# Refining a minibinder against a hydrogenase iron-sulfur subunit

An asparagine stands between two leucines on one helix of the target, a polar amide in greasy company. That helix, a second helix and the loop following it formed the site studied here, on the hydrogenase iron-sulfur subunit of Desulfatirhabdium butyrativorans. All structures and binding effects were computed, not measured, and may be mistaken.

Target sequence: MHHAPPPRTVVLYCSRGGLSAVEAKAVQDNVHNGPVHLVAMPCSSKVDVSHVLNLLAGGADLVLVLACPEGACRFLVGNVRAEKRIRHIQQLLLSAGIENKRVGLVRGGHFQAQDIVDQIAVHS

Starting binder, 89 residues: GKKKKKKFTKKEKKKIEKKIKKAIKEFLELKRQGYPVTGEDFLRYIYKEIKKAFKNEEDAEDEAEFGELLLLALEQYAEKIKKAEKELN

Backbone model:
Amino acid sequence: MHHAPPPRTVVLYCSRGGLSAVEAKAVQDNVHNGPVHLVAMPCSSKVDVSHVLNLLAGGADLVLVLACPEGACRFLVGNVRAEKRIRHIQQLLLSAGIENKRVGLVRGGHFQAQDIVDQIAVHS
Amino acid sequence: GKKKKKKFTKKEKKKIEKKIKKAIKEFLELKRQGYPVTGEDFLRYIYKEIKKAFKNEEDAEDEAEFGELLLLALEQYAEKIKKAEKELN
């Protein structure tokens, strides 16, 4: 019942069926290396650089973006642009000597909790 | 001043950019002196400094200009770190 520590990991996912509420809870219950905050967005493929950097600067060690399900994104190239954005952030963190902050993007669609738990582990 | 919710004026942008350059210089000097400052320390510091430039700091992160300034700051920092490392070699 005490203050919640800042999340180690923030997962941004598409509310239009990228990850169910049941699967989101399962991810929270099965990640043991720190608190996980899962945030549903109308379109996670439109995540911008400032949102990611804000989360990292605010305390997160990992921001993981679950791209919109393939074919469900109304912006035909949205997932491609999201990948480029994430890659740009990754290169920027490396160039700035920021070693303890990570960002990643996962494509696929209708994710299962174990897949996301595995991805969090890989990016950690 | 007088006009809320407008984009920063040219003067306001110049002031913010000057603050970014000053912060970069200070962090490079700290690193040169041997203090264990990291890129994460810079990111945290500049995030707070950029927030101060917005009239409503609570909503600063939601403004498009915030992300642009944060990206600019980090790009300039990364460039200066790379240049400083090159000069040491």

The binder initially faced the site mainly with its second and fourth helices. From the second, E40, L43 and Y47 reached the target's A57 and the loop around I98. From the fourth, L70, L71 and L74 met the target's V49, L53, L92 and I98, while E75 hydrogen-bonded to its H88. Each variant was made from the running best and compared with it. All mutations were in the binder.

## 1. Y47->F/E61->L/E63->S

With Y47->F/E61->L/E63->S, the modelled complex seemed more tightly bound. F47 kept the tyrosine's contact with target A57, and L61 lay against target N54 and G58. The backbones of binder L61, S63 and G67 now hydrogen-bonded to N54, and binder G39 gained a backbone bond to target G97. Removing two acidic side chains may have let the binder settle around the asparagine's amide. All three mutations were carried forward.

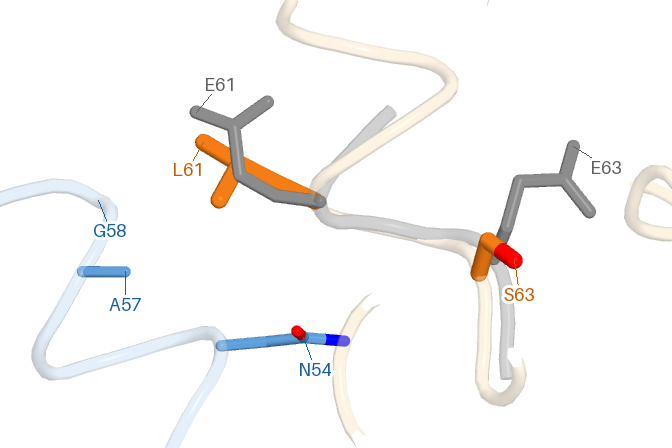
E61->L and E63->S near target N54, A57 and G58, the old binder overlaid on the new pose, with old side chains gray, new ones orange and target residues blue. Only one of the repeated predictions is pictured each time, with dashes for its possible hydrogen bonds; the text follows the consensus of the predictions, so the two can differ.

## 2. L61->N/E75->Y/I81->M

L61->N/E75->Y/I81->M probably left the binder holding the target far less tightly, by prediction. N61 and M81 made no lasting contact, and Y75 gave up the bond to target H88 to graze L92. The backbone bonds to target N54 and G97 disappeared, suggesting that the leucine had helped seat this region.

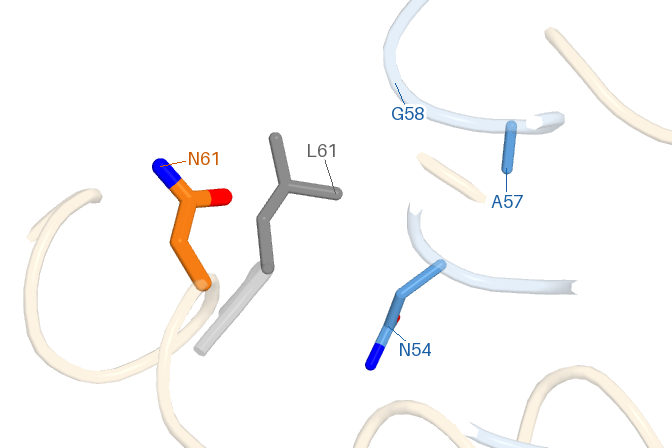
L61->N beside target N54, A57 and G58.

## 3. L43->A/F47->Y/L74->V

Grafting L43->A/F47->Y/L74->V onto the running best greatly loosened its predicted grip. No reliable placement emerged. Both leucines had touched target I98, and L74 also met L92, so shorter side chains plausibly left this nonpolar patch uncovered.

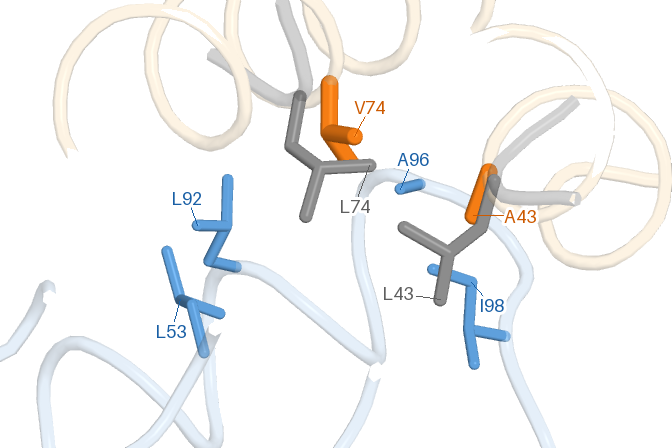
L74->V and L43->A overlaid on the earlier pose, near target L53, L92 and I98.

## 4. E40->Q/F66->L/L74->R

Put simply, E40->Q/F66->L/L74->R was predicted to make the binder stick much less tightly. Its position became uncertain. E40 had hydrogen-bonded to the target backbone at E99 and N100, whereas F66 had only brushed target N54. The likeliest culprit was arginine, which would bring a charge between target L92 and I98.

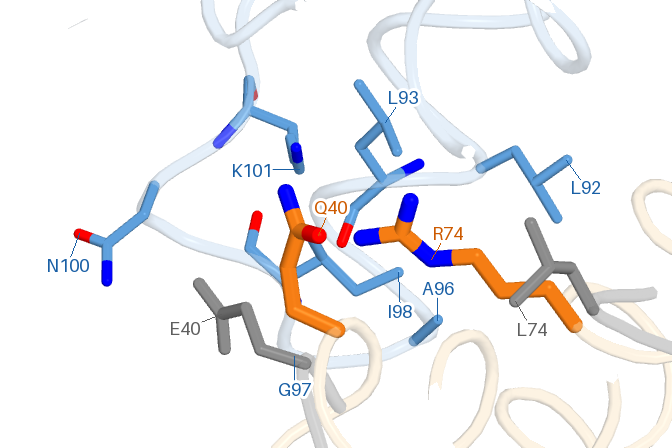
E40->Q and L74->R overlaid on the earlier pose, near target L92, I98 and N100.

## 5. E40->Y/E75->D

As I read the prediction, E40->Y/E75->D was a loss for binding. Y40 traded its bonds to the target's loop for bonds to the backbone of target L56 and A57, while D75 touched target L92 instead of bonding to H88. The binder moved, losing the G39 bond to target G97 and the L61 bond to target N54. The new contacts apparently did not repay those losses.

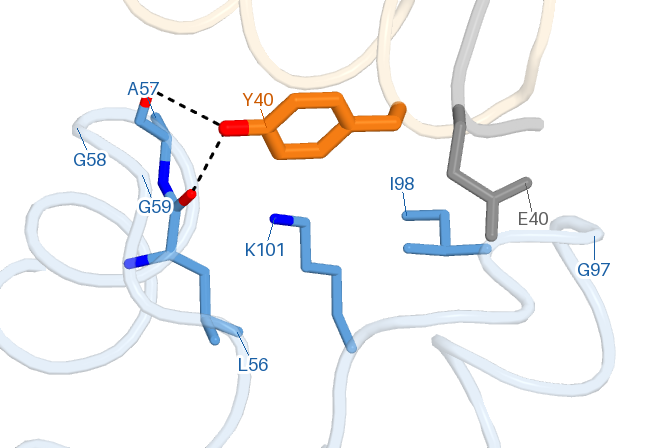
E40->Y among target L56, A57, I98 and K101.

## 6. F66->Y/E75->R/I81->M

With F66->Y/E75->R/I81->M, the computed complex seemed far more loosely bound. Y66 met target S50, R75 merely skimmed target H88 and L92, and M81 found no stable partner. The repositioned binder gained a salt bridge from E40 to target K101, but lost the bonds from G39 to target G97 and from S63 to target N54.

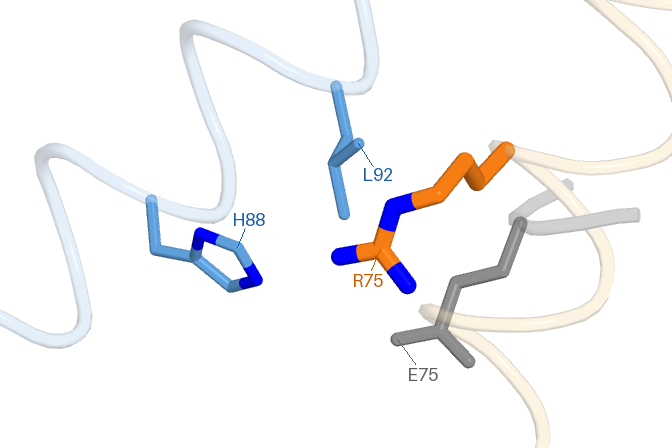
E75->R beside target H88 and L92.

## 7. L43->D/L74->N

L43->D/L74->N was expected to leave the binder attached far less tightly. The model could not place it with confidence. Aspartate and asparagine resemble leucine in shape but prefer water, so covering target I98 and L92 with them would probably be costly.

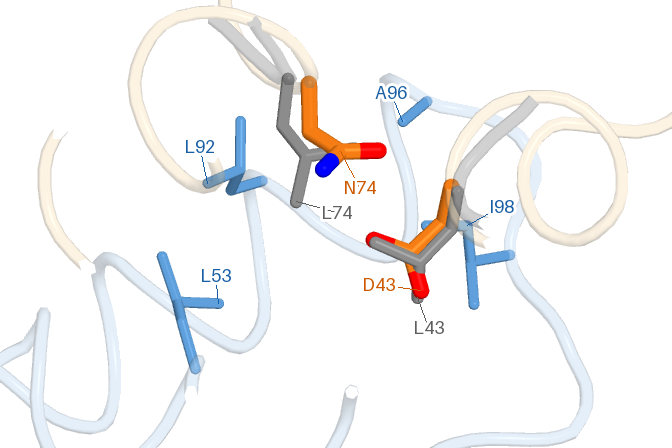
L74->N and L43->D overlaid on the earlier pose, near target L53, L92 and I98.

## 8. S63->A/E75->P/I81->L

Adding S63->A/E75->P/I81->L to the running best sharply weakened its predicted hold. No dependable arrangement was found. S63 had bonded to target N54 through its backbone, which alanine could also do, and I81 had only grazed target A96. Proline was the stronger suspect, since it could disrupt the helix right beside binder L74.

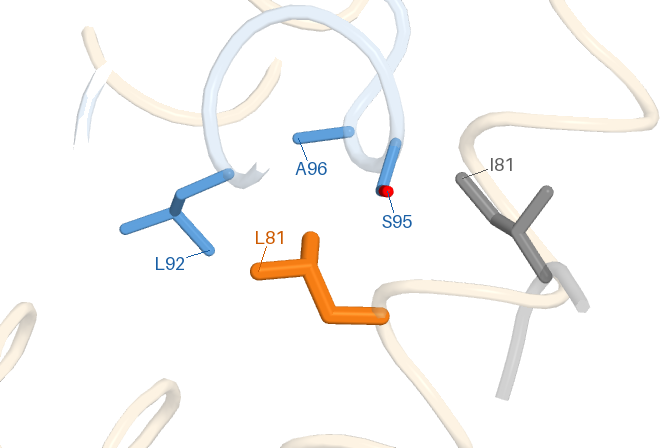
I81->L overlaid on the earlier pose, near target L92, S95 and A96.

## 9. F66->A/E75->N

In short, F66->A/E75->N made the binder stick more tightly in the prediction. A66 brushed target N54 as phenylalanine had, while N75 dropped the bond to target H88 and only skimmed L92. Elsewhere, binder L43 gained contact with target A57 and K101, and E40 also reached K101, although L61 left target G58. The mutated residues' own contacts did not explain the gain, but the histidine bond was evidently dispensable. Both mutations joined the running best.

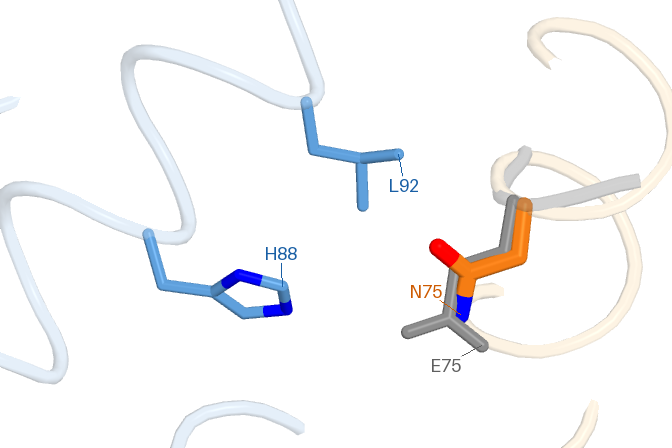
E75->N beside target H88 and L92.

## 10. L43->W/N75->F/Y77->W

To my eye, L43->W/N75->F/Y77->W was a large predicted loss for binding. W43 spread across target L53, L56, A57, L93 and I98, F75 rested on target L92, and W77 hydrogen-bonded to the backbone of target A96. Yet binder G39, L70 and I81 lost hold of target G97, L53 and A96, respectively. The bulky rings may have wedged the surfaces apart.

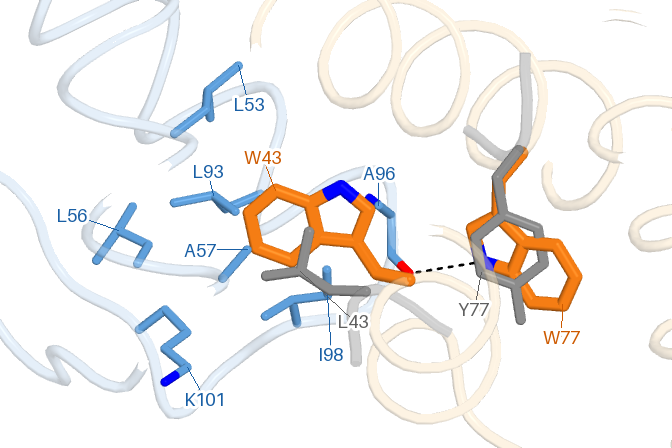
L43->W and Y77->W near target L53, L56, A96 and I98.

## 11. E57->Q/L74->Y

With E57->Q/L74->Y, the predicted association seemed much looser. The binder had no convincing placement. Its E57 had scarcely reached target G58, so the tyrosine was the likelier cause: a large ring with a hydroxyl may not fit where leucine nestled between target L92 and I98.

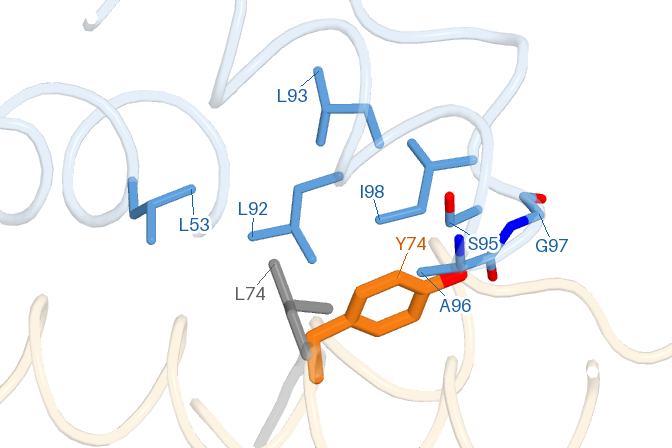
L74->Y overlaid on the earlier pose, near target L92, A96 and I98.

## 12. E57->L/E68->N/I81->F

According to the model, E57->L/E68->N/I81->F probably left the binder binding less tightly. L57 made no lasting contact, N68 grazed target S50 as before, and F81 exchanged contact with target A96 for a faint touch on S95. Binder A60 gained a backbone bond to target N54, but G39 lost its bond to target G97. The ring perhaps suited this edge less well than isoleucine.

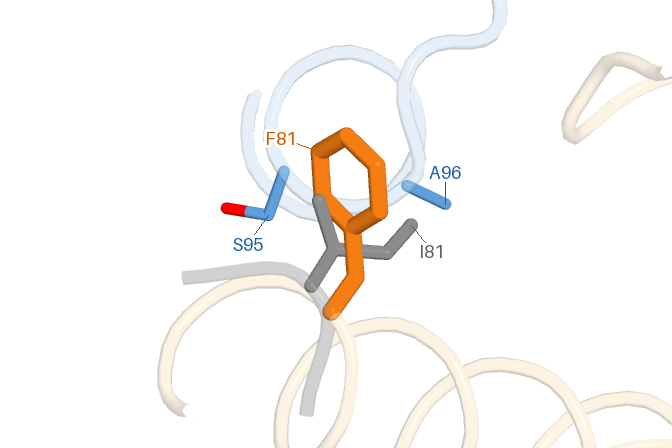
I81->F beside target S95 and A96.

## 13. E40->S/A78->F

Grafting E40->S/A78->F onto the running best greatly loosened its computed grip. No trustworthy complex emerged. Serine would probably fall short of target N100 and K101, which E40 had touched, and phenylalanine could crowd target S95 and A96, where alanine had fitted. Either might have been responsible.

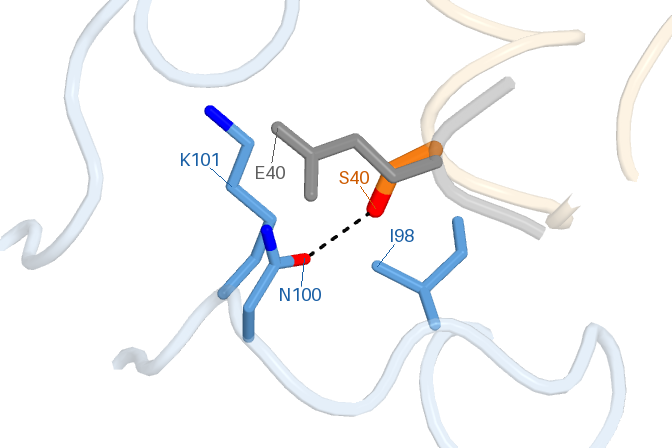
E40->S near target I98, N100 and K101.

## 14. G39->A/L43->F/N75->E

Put simply, G39->A/L43->F/N75->E was predicted to make the binder adhere far less tightly. A39 leaned on target G97 and I98 without glycine's backbone bond, suggesting that even a methyl group blocked the close approach. F43 gained target L56 but lost K101, and the restored E75 only grazed target H88 and L92.

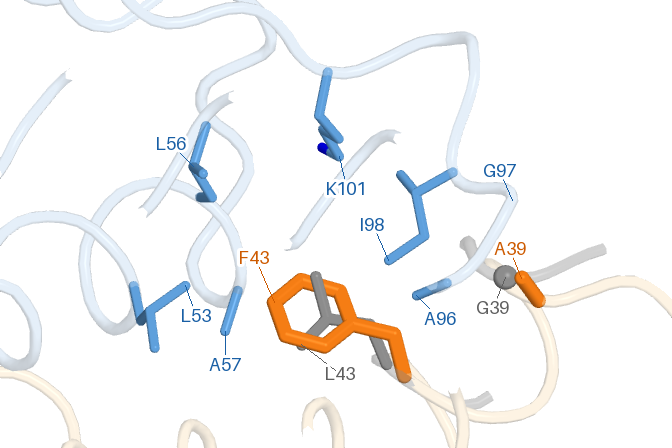
L43->F and G39->A near target L56, A57, G97 and I98.

## 15. E68->N/L70->N/Y77->M

I read E68->N/L70->N/Y77->M as a heavy loss for predicted binding. The binder moved to another surface: N70 left target L53 and A57 for M41 and the backbone of C43, M77 left target A96 for H37 and V39, and N68 had no regular partner. Losing the leucine's nonpolar contacts may have helped unseat it.

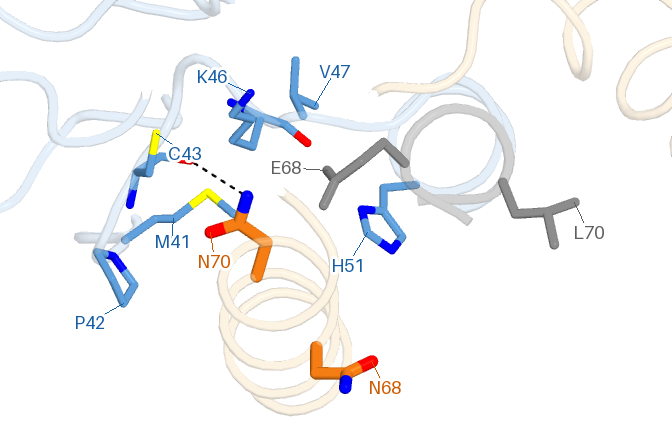
L70->N and E68->N near target M41, C43 and K46, with the old binder overlaid on the new pose.

## 16. G39->A/F47->Y/L61->E

With G39->A/F47->Y/L61->E, the modelled partners seemed far more loosely bound. Y47 kept the contacts with target A57 and G58, and E61 kept the backbone bond to target N54 but no longer nestled against it. Alanine again cost the bond to target G97, and binder L43 lost target I98 and K101. This reinforced the case for glycine without isolating its effect.

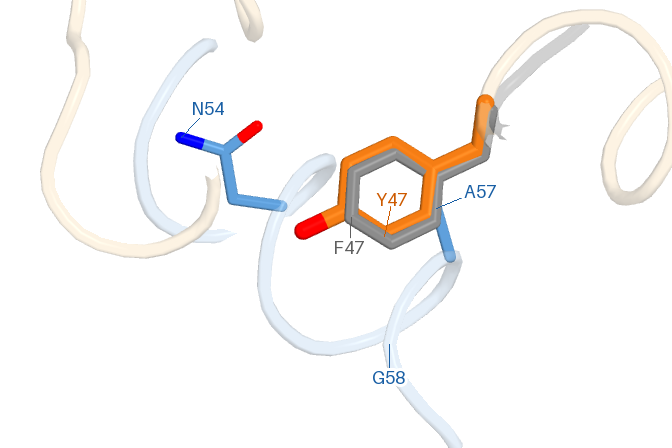
F47->Y beside target N54, A57 and G58.

## 17. L43->V/N75->F

L43->V/N75->F probably left the binder holding on much less tightly, the prediction suggested. Its location was unresolved. Valine may have been too short to span target A57, I98 and K101 as leucine had, though phenylalanine, replacing a residue that only skimmed target L92, could have contributed.

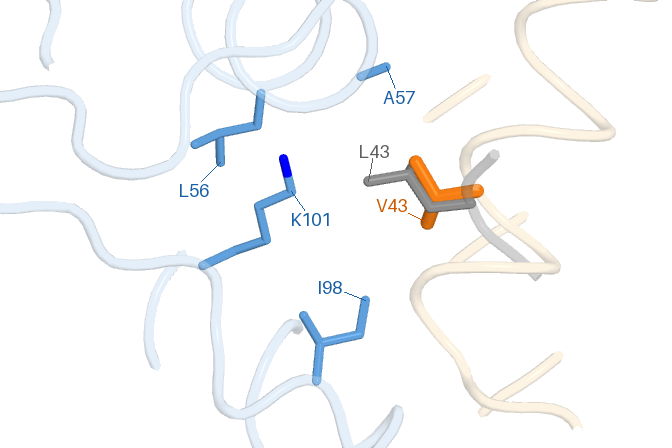
L43->V near target L56, A57, I98 and K101.

## The resulting design

Variant 9 was the overall best, carrying Y47->F/E61->L/E63->S/F66->A/E75->N. Its predicted binding was far better than the starting design's, and its interface was modelled with confidence.

Final sequence: GKKKKKKFTKKEKKKIEKKIKKAIKEFLELKRQGYPVTGEDFLRYIFKEIKKAFKNEEDALDSAEAGELLLLALNQYAEKIKKAEKELN

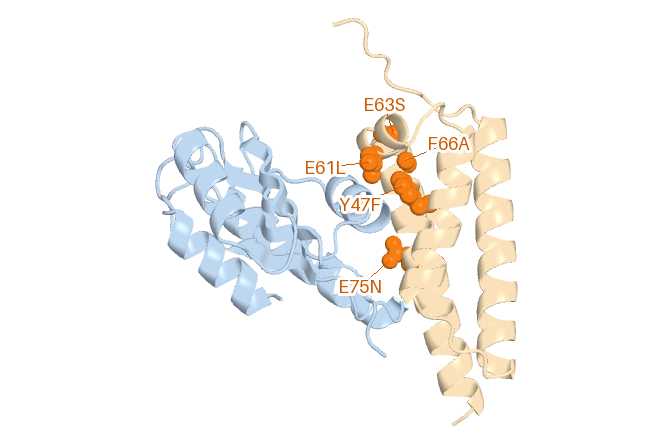
The whole final complex, with the target pale blue, the binder pale orange and side chains that differ from the start as orange spheres.

## What this target wants

The predictions favored leucines at binder positions 43 and 74, covering target A57, L92 and I98. Every variant with a smaller, larger or polar replacement fared much worse, although other mutations always came along. Binder L70 and L71 continued this nonpolar surface over target L53 and V49, F47 covered target A57 and G58, and Y77, a small A78 and I81 surrounded target A96.

The favored hydrogen bonds came from the binder's backbone: G39 to target G97, and L61, S63 and G67 to target N54. These appeared best served by glycine at 39, leucine at 61 and an uncharged serine at 63. Glutamate remained preferred at 40, beside target N100 and K101. Alanine at 66 and asparagine at 75 did well together, with no need for a bond to target H88.

The predictions argued against polar groups in the leucine patch, proline within the fourth helix, and extra bulk that added contacts while breaking the backbone bond to target G97.